# A minibinder against Trueperella pecoris shikimate dehydrogenase

One leucine, on a strand of the target, lay against both helices of the starting binder, with charged residues on either side of it. The target was shikimate dehydrogenase from Trueperella pecoris, possibly a single domain of it, and the binder had 86 residues. All structures and outcomes here were computed rather than measured, with binding assessed by scoring the interfaces of predicted complexes.

Target sequence: MTFAIGGLAPEAFARLGFEVDAHDDVAQLLDSYAGEGLIFTIDPRPALREACDFLDGIAGRVGAVDTIVFQPMGASRMTVGFAALPGAVGRAMDQVFGVHSGQSGSSAAVIVGSGAEASCAIAAAVQHGYQQICIASAVPGPAMSAAHRMGVDVELVRPDSLGDLDIGVLVNTLDEHVAARPAAVVDLSSTWGDFDGPMVDRRLVMALQVQSQLRAVTGSSPSVEDIRFALAVD

Starting binder: SLERELRRLEEQLEFVEEQIERVRRIIKALEEGSLTFPSDDGDGPPPVVPNEKKYEEFLSELEAFEAFRERVERKIEEVERERRRR

Backbone model:
Amino acid sequence: MTFAIGGLAPEAFARLGFEVDAHDDVAQLLDSYAGEGLIFTIDPRPALREACDFLDGIAGRVGAVDTIVFQPMGASRMTVGFAALPGAVGRAMDQVFGVHSGQSGSSAAVIVGSGAEASCAIAAAVQHGYQQICIASAVPGPAMSAAHRMGVDVELVRPDSLGDLDIGVLVNTLDEHVAARPAAVVDLSSTWGDFDGPMVDRRLVMALQVQSQLRAVTGSSPSVEDIRFALAVD
Amino acid sequence: SLERELRRLEEQLEFVEEQIERVRRIIKALEEGSLTFPSDDGDGPPPVVPNEKKYEEFLSELEAFEAFRERVERKIEEVERERRRR
């Protein structure tokens, strides 16, 4: 059973016992790859979604994919696209903050950034019950467009104006630190540094994402702990 | 307070109007053919990016920003109405 990977360390998959083909850009494999599927970092390029014969609902809503499964169909094949990252963020928040952590609050979920990771974080914040979801980015258009497509009313906030907000969770998707005082952090870029409160780190989210991706492509998956260990060894 | 909330909403309105103006200028430049987007490959001369996909993306952003502006305007009216009741 073989699959291709992009933007992830092939050594980690080898440590888990998988035989993988590493590739710089998995989009080049869409027409000709003979393996079971493609596992890659979340990618908003329309060409990836448009190439899929079927697209998982959450992938269509967030406007990005991170997993493609090839299913045999006689002499040809069907291509099925997924986005594992939204659920991975949500499940990481469940583990660290508790289920429905946003339902009790008048506080906001603040998403820092505007790329595909930010779009996935919007979906996770909705699922956690946040009634106020803010996009903090100097170039917010892509995330605003994604939220509009999802039917989610989000607010636009300047990144340098976060000090006055009551922030229940901040999801960081940028390599920069913003000045803010959140009650909890999801750090998807590993740039937040020391934080004296509940924090979801990037490695937990990646392990949950990879677990879902492996289930989609291979039908089963190692434990989250085994995946975390394999991803942590450099 | 209601006055702090109104100030926050007015700042949001100013920010979204900046974004709307920026995106409208980009859309106009794309319609006029005076703006192209380079490839992410990096090694050769940039290819001409198909403007149709970028055009549609910016139209979608504009629609999202306009929808947000309308929500902010309604919230400002609500806060002003509540402030008068006090």
């Amino acid at each position: 059973m073989t699959f291709a990977i992009g933007g992830l360390a092939p050594e980690a998959f080898a440590r888990l016992g998988f035989e993988v083909d590493a590739h710089d850009d998995v989009a080049q494999l869409l027409d000709s790859y003979a393996g079971e599927g493609l596992i890659f970092t979340i990618d908003p390029r329309p060409a990836l979604r448009e190439a899929c014969d079927f697209l998982d609902g959450i992938a269509g809503r967030v406007g990005a994919v991170d997993t493609i499964v090839f299913q045999p169909m006689g002499a040809s094949r069907m291509t099925v696209g997924f986005a594992a990252l939204p659920g991975a963020v949500g499940r990481a928040m469940d583990q660290v903050f508790g289920v429905h952590s946003g339902q009790s609050g008048s506080s906001a979920a603040v998403i820092v950034g505007s790329g595909a990771e930010a779009s996935c974080a919007i979906a996770a914040a909705v699922q956690h019950g946040y009634q106020q979801i803010c996009i903090a980015s100097a170039v917010p258009g892509p995330a605003m467009s994604a939220a509009h497509r999802m039917g989610v009313d989000v607010e636009l906030v300047r990144p340098d104006s976060l000090g006055d907000l009551d922030i229940g969770v901040l999801v960081n998707t940028l390599d920069e630190h913003v000045a803010a005082r959140p009650a909890a952090v999801v750090d998807l870029s590993s740039t937040w540094g020391d934080f004296d409160g509940p924090m979801v780190d990037r490695r937990l989210v990646m392990a949950l994402q990879v677990q879902s991706q492996l289930r989609a492509v291979t039908g089963s998956s190692p434990s989250v702990e085994d995946i975390r260990f394999a991803l942590a060894v450099d | 307070s209601l006055e702090r909330e109104l100030r926050r909403l007015e700042e949001q309105l100013e920010f979204v109007e900046e974004q709307i103006e920026r995106v409208r200028r980009i859309i106009k430049a794309l319609e006029e053919g005076s703006l192209t987007f380079p490839s992410d490959d990096g090694d050769g001369p940039p290819p001409v990016v198909p403007n149709e996909k970028k055009y549609e993306e910016f139209l979608s952003e504009l629609e999202a920003f306009e929808a947000f502006r309308e929500r902010v305007e309604r919230k400002i009216e609500e806060v002003e109405r509540e402030r008068r009741r006090r």

That leucine was Leu156, touched by Gln12, Phe15 and Val16 from the binder's first helix and by Phe65 and Phe68 from its second. The second helix also lay along a target helix running from Pro140 to His148. Binder salt bridges reached the target's Glu50, Asp153, Glu155 and Arg158. The starting design served as the initial running best.

## The Leu156 strand and its surroundings

Trial 1 combined F15Y, K53R and E63K and scored level with the start. Tyr15 kept the phenylalanine's packing on target residues Leu156, Val157 and Arg158, and added a hydrogen bond to the backbone of Ser137. Arg53 preserved the salt bridge to the target's Glu50 while also touching Pro46, and Lys63 lay against His148 as the glutamate had. The added contacts brought no net benefit, and the changes were not kept.

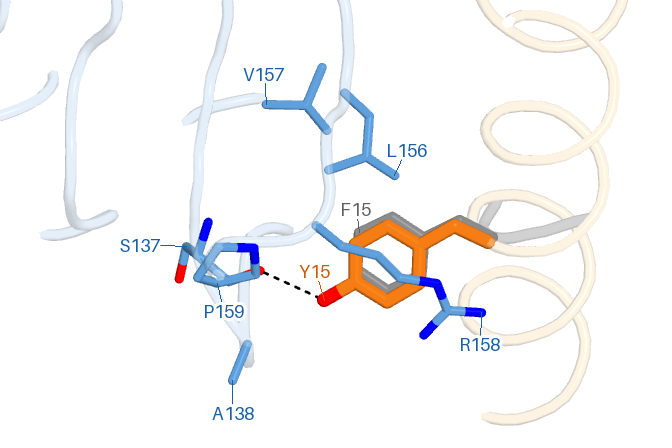
F15Y beside Ser137 and Leu156 to Pro159, with the old side chain in gray, the new one in orange and target residues in blue. Throughout, dashed lines are the polar contacts of just the one model drawn; some don't hold up in repeat predictions, and the text doesn't count them.

In trial 2, Q12Y with F15N was predicted to weaken binding greatly. No reliable binding arrangement emerged, so the new contacts were unknown. Gln12 had hydrogen bonded to the target's Glu155 and the backbone of Leu156, while Phe15 had covered the strand. A bulky ring in place of the amide, a small polar group in place of the ring, or both may have spoiled the fit.

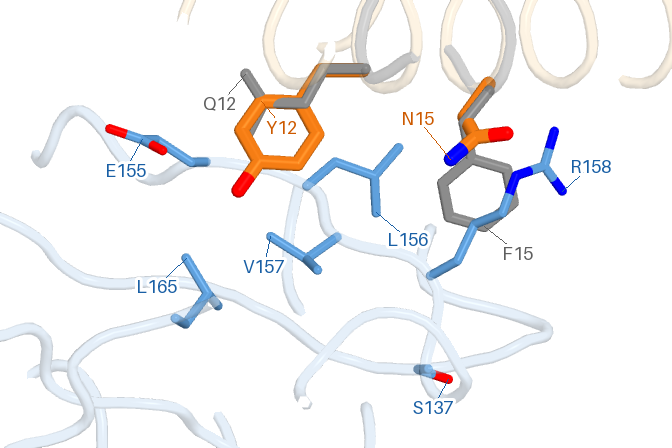
Q12Y and F15N laid onto the earlier design's pose, near target residues Ser137 and Glu155 to Arg158.

Trial 3 paired F15Y with Q19N, and the result was superior by the score. Tyr15 again bonded to the target's Ser137 backbone, and its packing extended from Leu156 to Pro159. The shorter Asn19 still rested on Pro140. Tyrosine plausibly suited the site because its ring covered the strand while its hydroxyl reached a polar partner, but trial 1 had included it without a gain, so it could not take sole credit. This design became the running best.

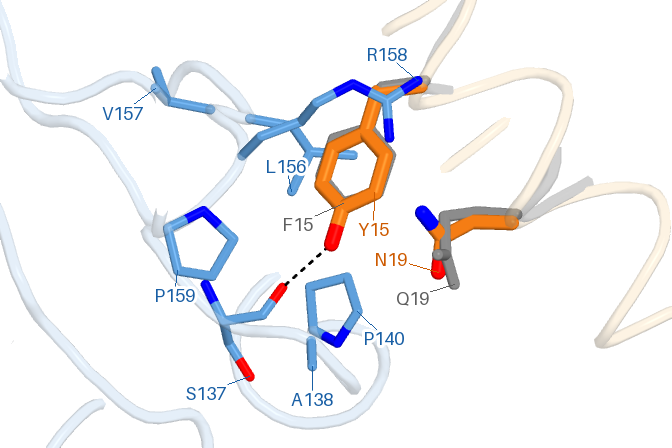
F15Y and Q19N with target residues Ser137, Pro140 and Leu156 to Pro159.

## The Asp153 loop and the Met144 helix

E61T and R71M, in trial 4, made the design far inferior by the score. Thr61 touched the target's Gly141 just as Glu61 had. Arg71, however, had formed a salt bridge with Asp153 and a hydrogen bond to the backbone of Val154, and Met71 retained only the packing on Asp153. Methionine has neither a charge nor a side-chain hydrogen bond donor, making this the likelier source of the loss.

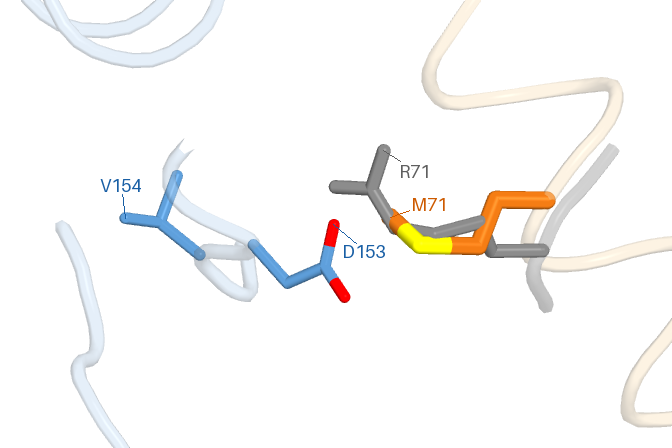
R71M next to the target's Asp153 and Val154.

Trial 5 introduced D43N and A64I, with a large predicted weakening of binding. Binder loop position 43 had no lasting target contact in either form. Ala64 had sat against the target's Met144 and His148, and isoleucine reached Ser145 as well. Elsewhere, the binder's Glu14 gained a salt bridge to Arg158, but Gln12 traded its hydrogen bond to Glu155 for packing, Glu63 left His148, and Arg71 stopped packing on Asp153. This suggested that the branched side chain had nudged the helices out of a close fit.

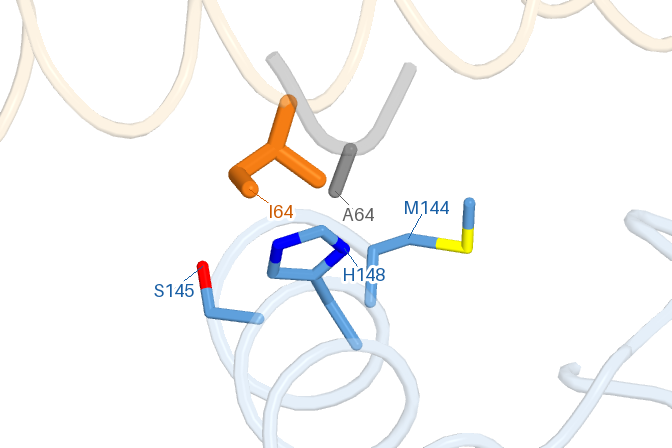
A64I facing the target's Met144, Ser145 and His148.

The K53H and R71H changes of trial 6 scored far below the running best. His53 touched the target's Pro46 but lost the salt bridge to Glu50, and His71 only grazed Asp153, without the bond to Val154. The binder's Lys75 also lost its salt bridge to Glu155, and Glu63 its contact with His148. Histidine is shorter than lysine or arginine and mostly neutral, so it was probably a poor partner for these acidic residues.

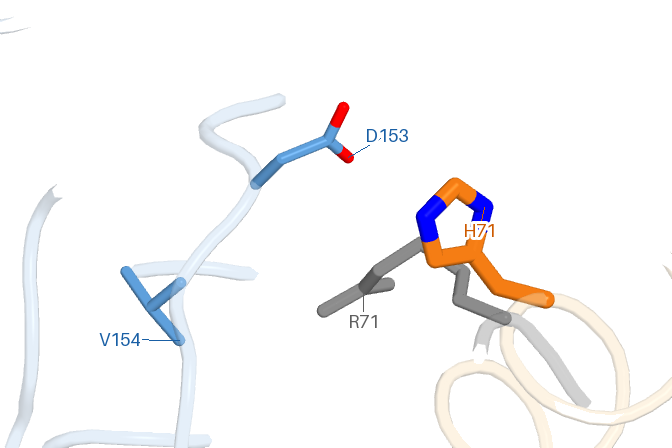
R71H alongside the target's Asp153 and Val154.

Trial 7 brought together P38A, S60D and E61H, which were predicted to strengthen binding. Binder loop position 38 remained without a consistent contact, and Asp60 merely brushed the target's Ser145, giving up the hydrogen bond made by Ser60. His61 covered both Gly141 and Pro142, where the glutamate had touched only Gly141, and the binder's Glu63 gained a hydrogen bond to His148. A flat ring may fit well over glycine and proline, though no change was tested alone. All three were carried into the new running best.

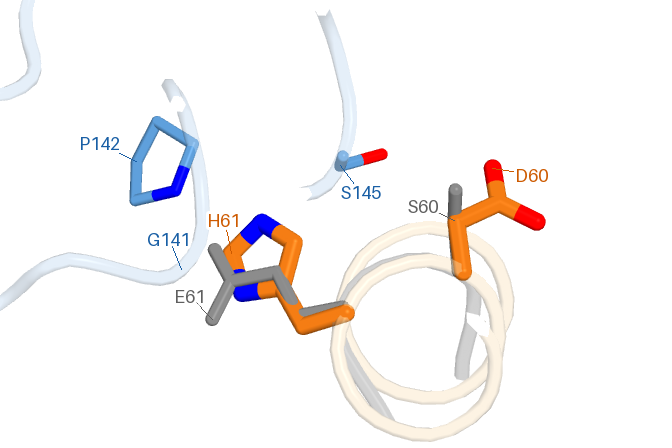
E61H and S60D near the target's Gly141, Pro142 and Ser145.

## The aromatic contacts and the outskirts of the interface

With E11D and F68Y, trial 8 left predicted binding essentially unchanged. Asp11 formed a salt bridge with the target's Arg158, where Glu11 had had no regular partner. Tyr68 kept the packing on Met144, Glu155 and Leu156 and added a hydrogen bond to the Leu156 backbone. Such bonds may do little more than repay the cost of displacing water. Neither change was retained.

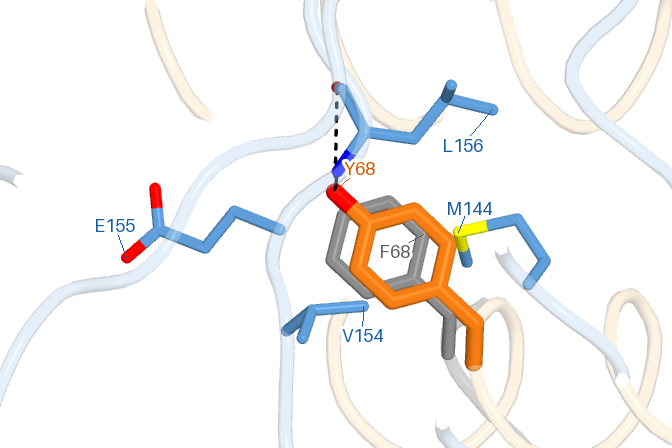
F68Y against the target's Met144 and Val154 to Leu156.

Trial 9, comprising Y15P, F65L and A67L, was markedly inferior by the score. The complex could not be modelled with confidence. Proline removed the ring and hydroxyl of Tyr15 and would be expected to distort the first helix. Leucine replaced the larger Phe65, which had spanned the target's Pro140, Gly141, Met144 and Leu156, whereas Ala67 had scarcely reached His148. The share of each change was unknown.

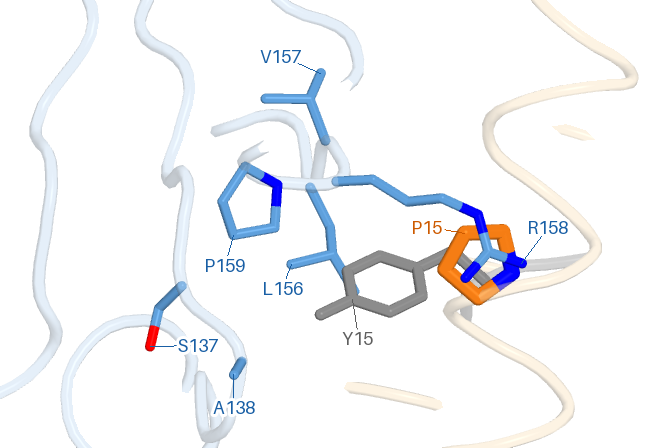
Y15P laid onto the earlier design's pose, by target residues Ser137, Ala138 and Leu156 to Pro159.

D41E and R83I made no appreciable difference to the score in trial 10. Neither binder position, one in the loop and one near the end of the second helix, engaged the target consistently before or after. The running best stood.

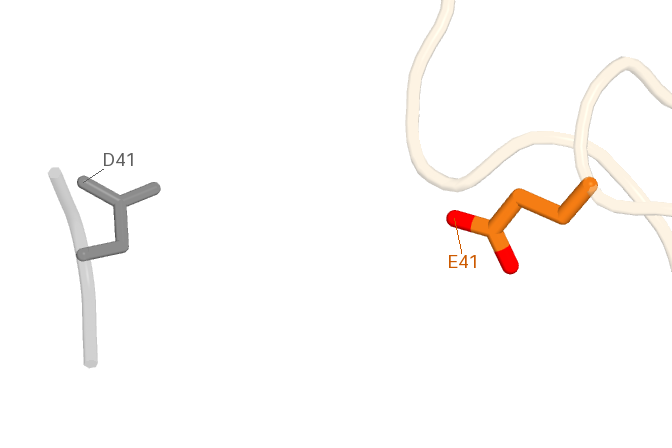
D41E with the old binder laid onto the new pose and no target residue close enough to draw.

For trial 11 the changes were Y15V, H61I and A64Y, and predicted binding weakened sharply. There was no dependable pose to inspect. Valine lacked the reach and hydroxyl of Tyr15, and isoleucine replaced the ring that had lain over the target's Gly141 and Pro142. Tyr64 put a large group where alanine had met Met144 and His148, so crowding was again a possible cause.

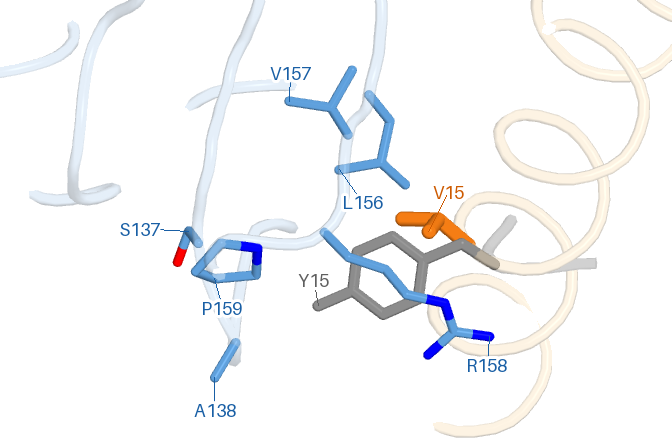
Y15V laid onto the earlier design's pose, near the target's Ser137 and Leu156 to Pro159.

Trial 12 tested L9Y and S34K and roughly tied with the running best. These binder positions, in the first helix and the loop, had no persistent target contacts with either side chain. Both changes were dropped.

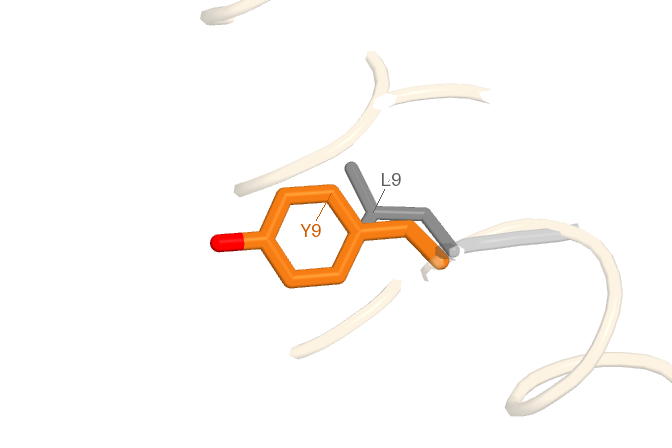
L9Y, with no target residue near enough to be shown.

Q12Y, A64L and F68Q together were predicted to weaken binding severely in trial 13. The binder's placement was too uncertain to assign contacts. The changes removed the Gln12 amide that had bonded to the target's Glu155, enlarged position 64, and put a polar side chain where Phe68 had covered Met144 and Leu156. Any of these could have contributed.

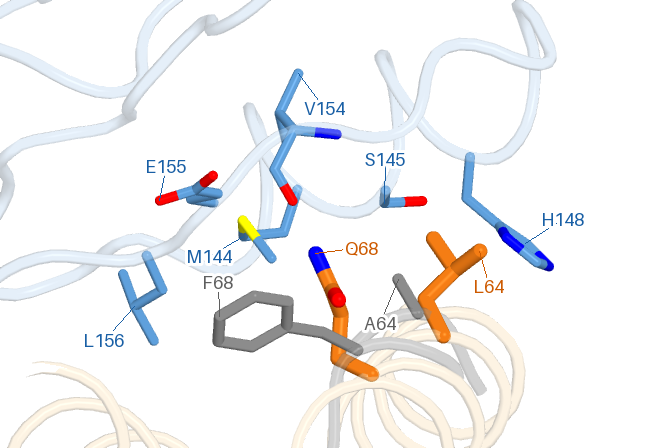
F68Q and A64L laid onto the earlier design's pose, facing the target's Met144, His148 and Val154 to Leu156.

## The Glu50, Gly141 and Arg158 contacts

Trial 14 applied D40Y, K53T and H61S and proved inferior by the score. Tyr40 lost the aspartate's faint contact with the target's Arg45, and Thr53 offered no replacement for the salt bridge to Glu50. Ser61 still touched Gly141 and gained a hydrogen bond to its backbone, but no longer covered Pro142. The lost charge pair and packing probably outweighed that bond.

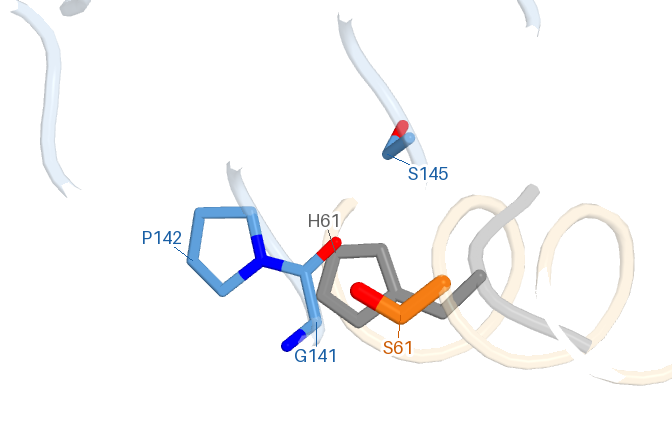
H61S beside the target's Gly141, Pro142 and Ser145.

In trial 15, Y15K, K53E and H61K scored far lower than the running best. The binder adopted a different pose, in which Lys15 and Glu53 had no stable target contacts and Lys61 lay on the target's Met73. In the earlier pose, Lys15 would have been near Arg158 and Glu53 near Glu50, so repulsion between like charges may have added to the loss of both rings.

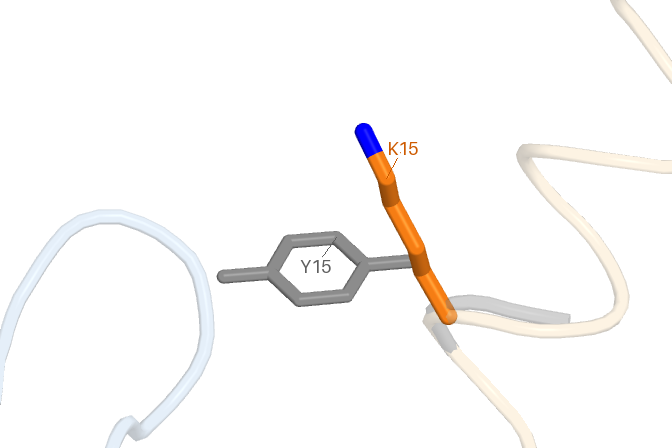
Y15K with the old binder laid onto the new pose and no target residue within drawing range.

Trial 16 joined E11D to V23T, and predicted binding was neither stronger nor weaker to any notable degree. Asp11 again formed a salt bridge with the target's Arg158, Tyr15 picked up contact with Pro159, and position 23 remained uninvolved. As in trial 8, the extra charge pair brought no gain, perhaps because the binder's Glu18 already partnered that arginine. The changes were not adopted.

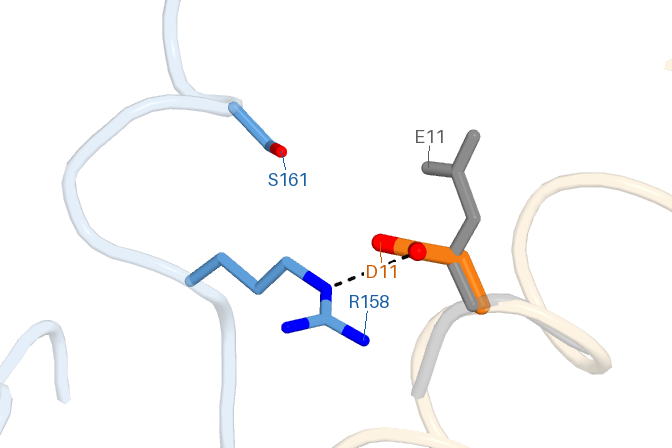
E11D near the target's Arg158 and Ser161.

## The whole interface

The best design overall came from trial 7 and carried F15Y, Q19N, P38A, S60D and E61H. It was superior to the start by the score, and its interface was predicted with confidence.

Final binder: SLERELRRLEEQLEYVEENIERVRRIIKALEEGSLTFASDDGDGPPPVVPNEKKYEEFLDHLEAFEAFRERVERKIEEVERERRRR

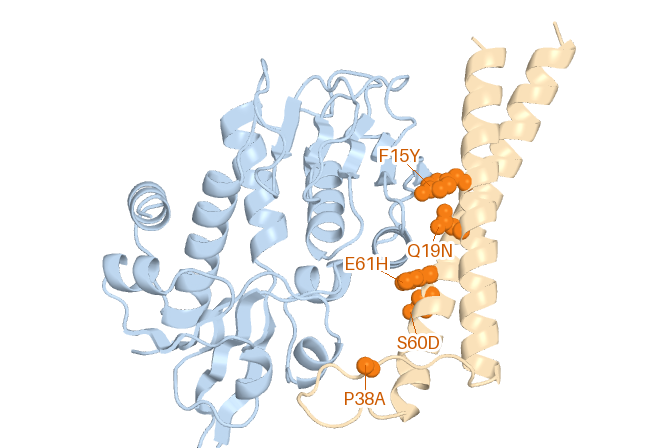
The final complex, with the target in pale blue, the binder in pale orange and side chains that differ from the start as orange spheres.

The predictions favored covering the target's Leu156 and Met144 with aromatic and nonpolar side chains, supplied by the binder's Tyr15, Val16, Phe65 and Phe68. Tyrosine at 15 also reached the Ser137 backbone, and tyrosine appeared tolerable at 68. Along the target helix, they favored a small residue at 64, with Asn19 on Pro140, His61 over Gly141 and Pro142, and Glu63 beside His148.

Around this core, the favored design matched the target's charges. The binder's Arg71 paired with Asp153 and the Val154 backbone, Lys53 with Glu50, Arg8 with Glu155, and Glu18 with Arg158, while the Gln12 amide bonded to Glu155.

The predictions argued against bulk at binder positions 12 and 64, removing the rings at 15, 65 or 68, and giving up the positive charge at 53 or 71, although each of these was tested only alongside other changes. An extra acidic partner for Arg158 offered no predicted advantage, nor did the trials confined to positions outside the interface.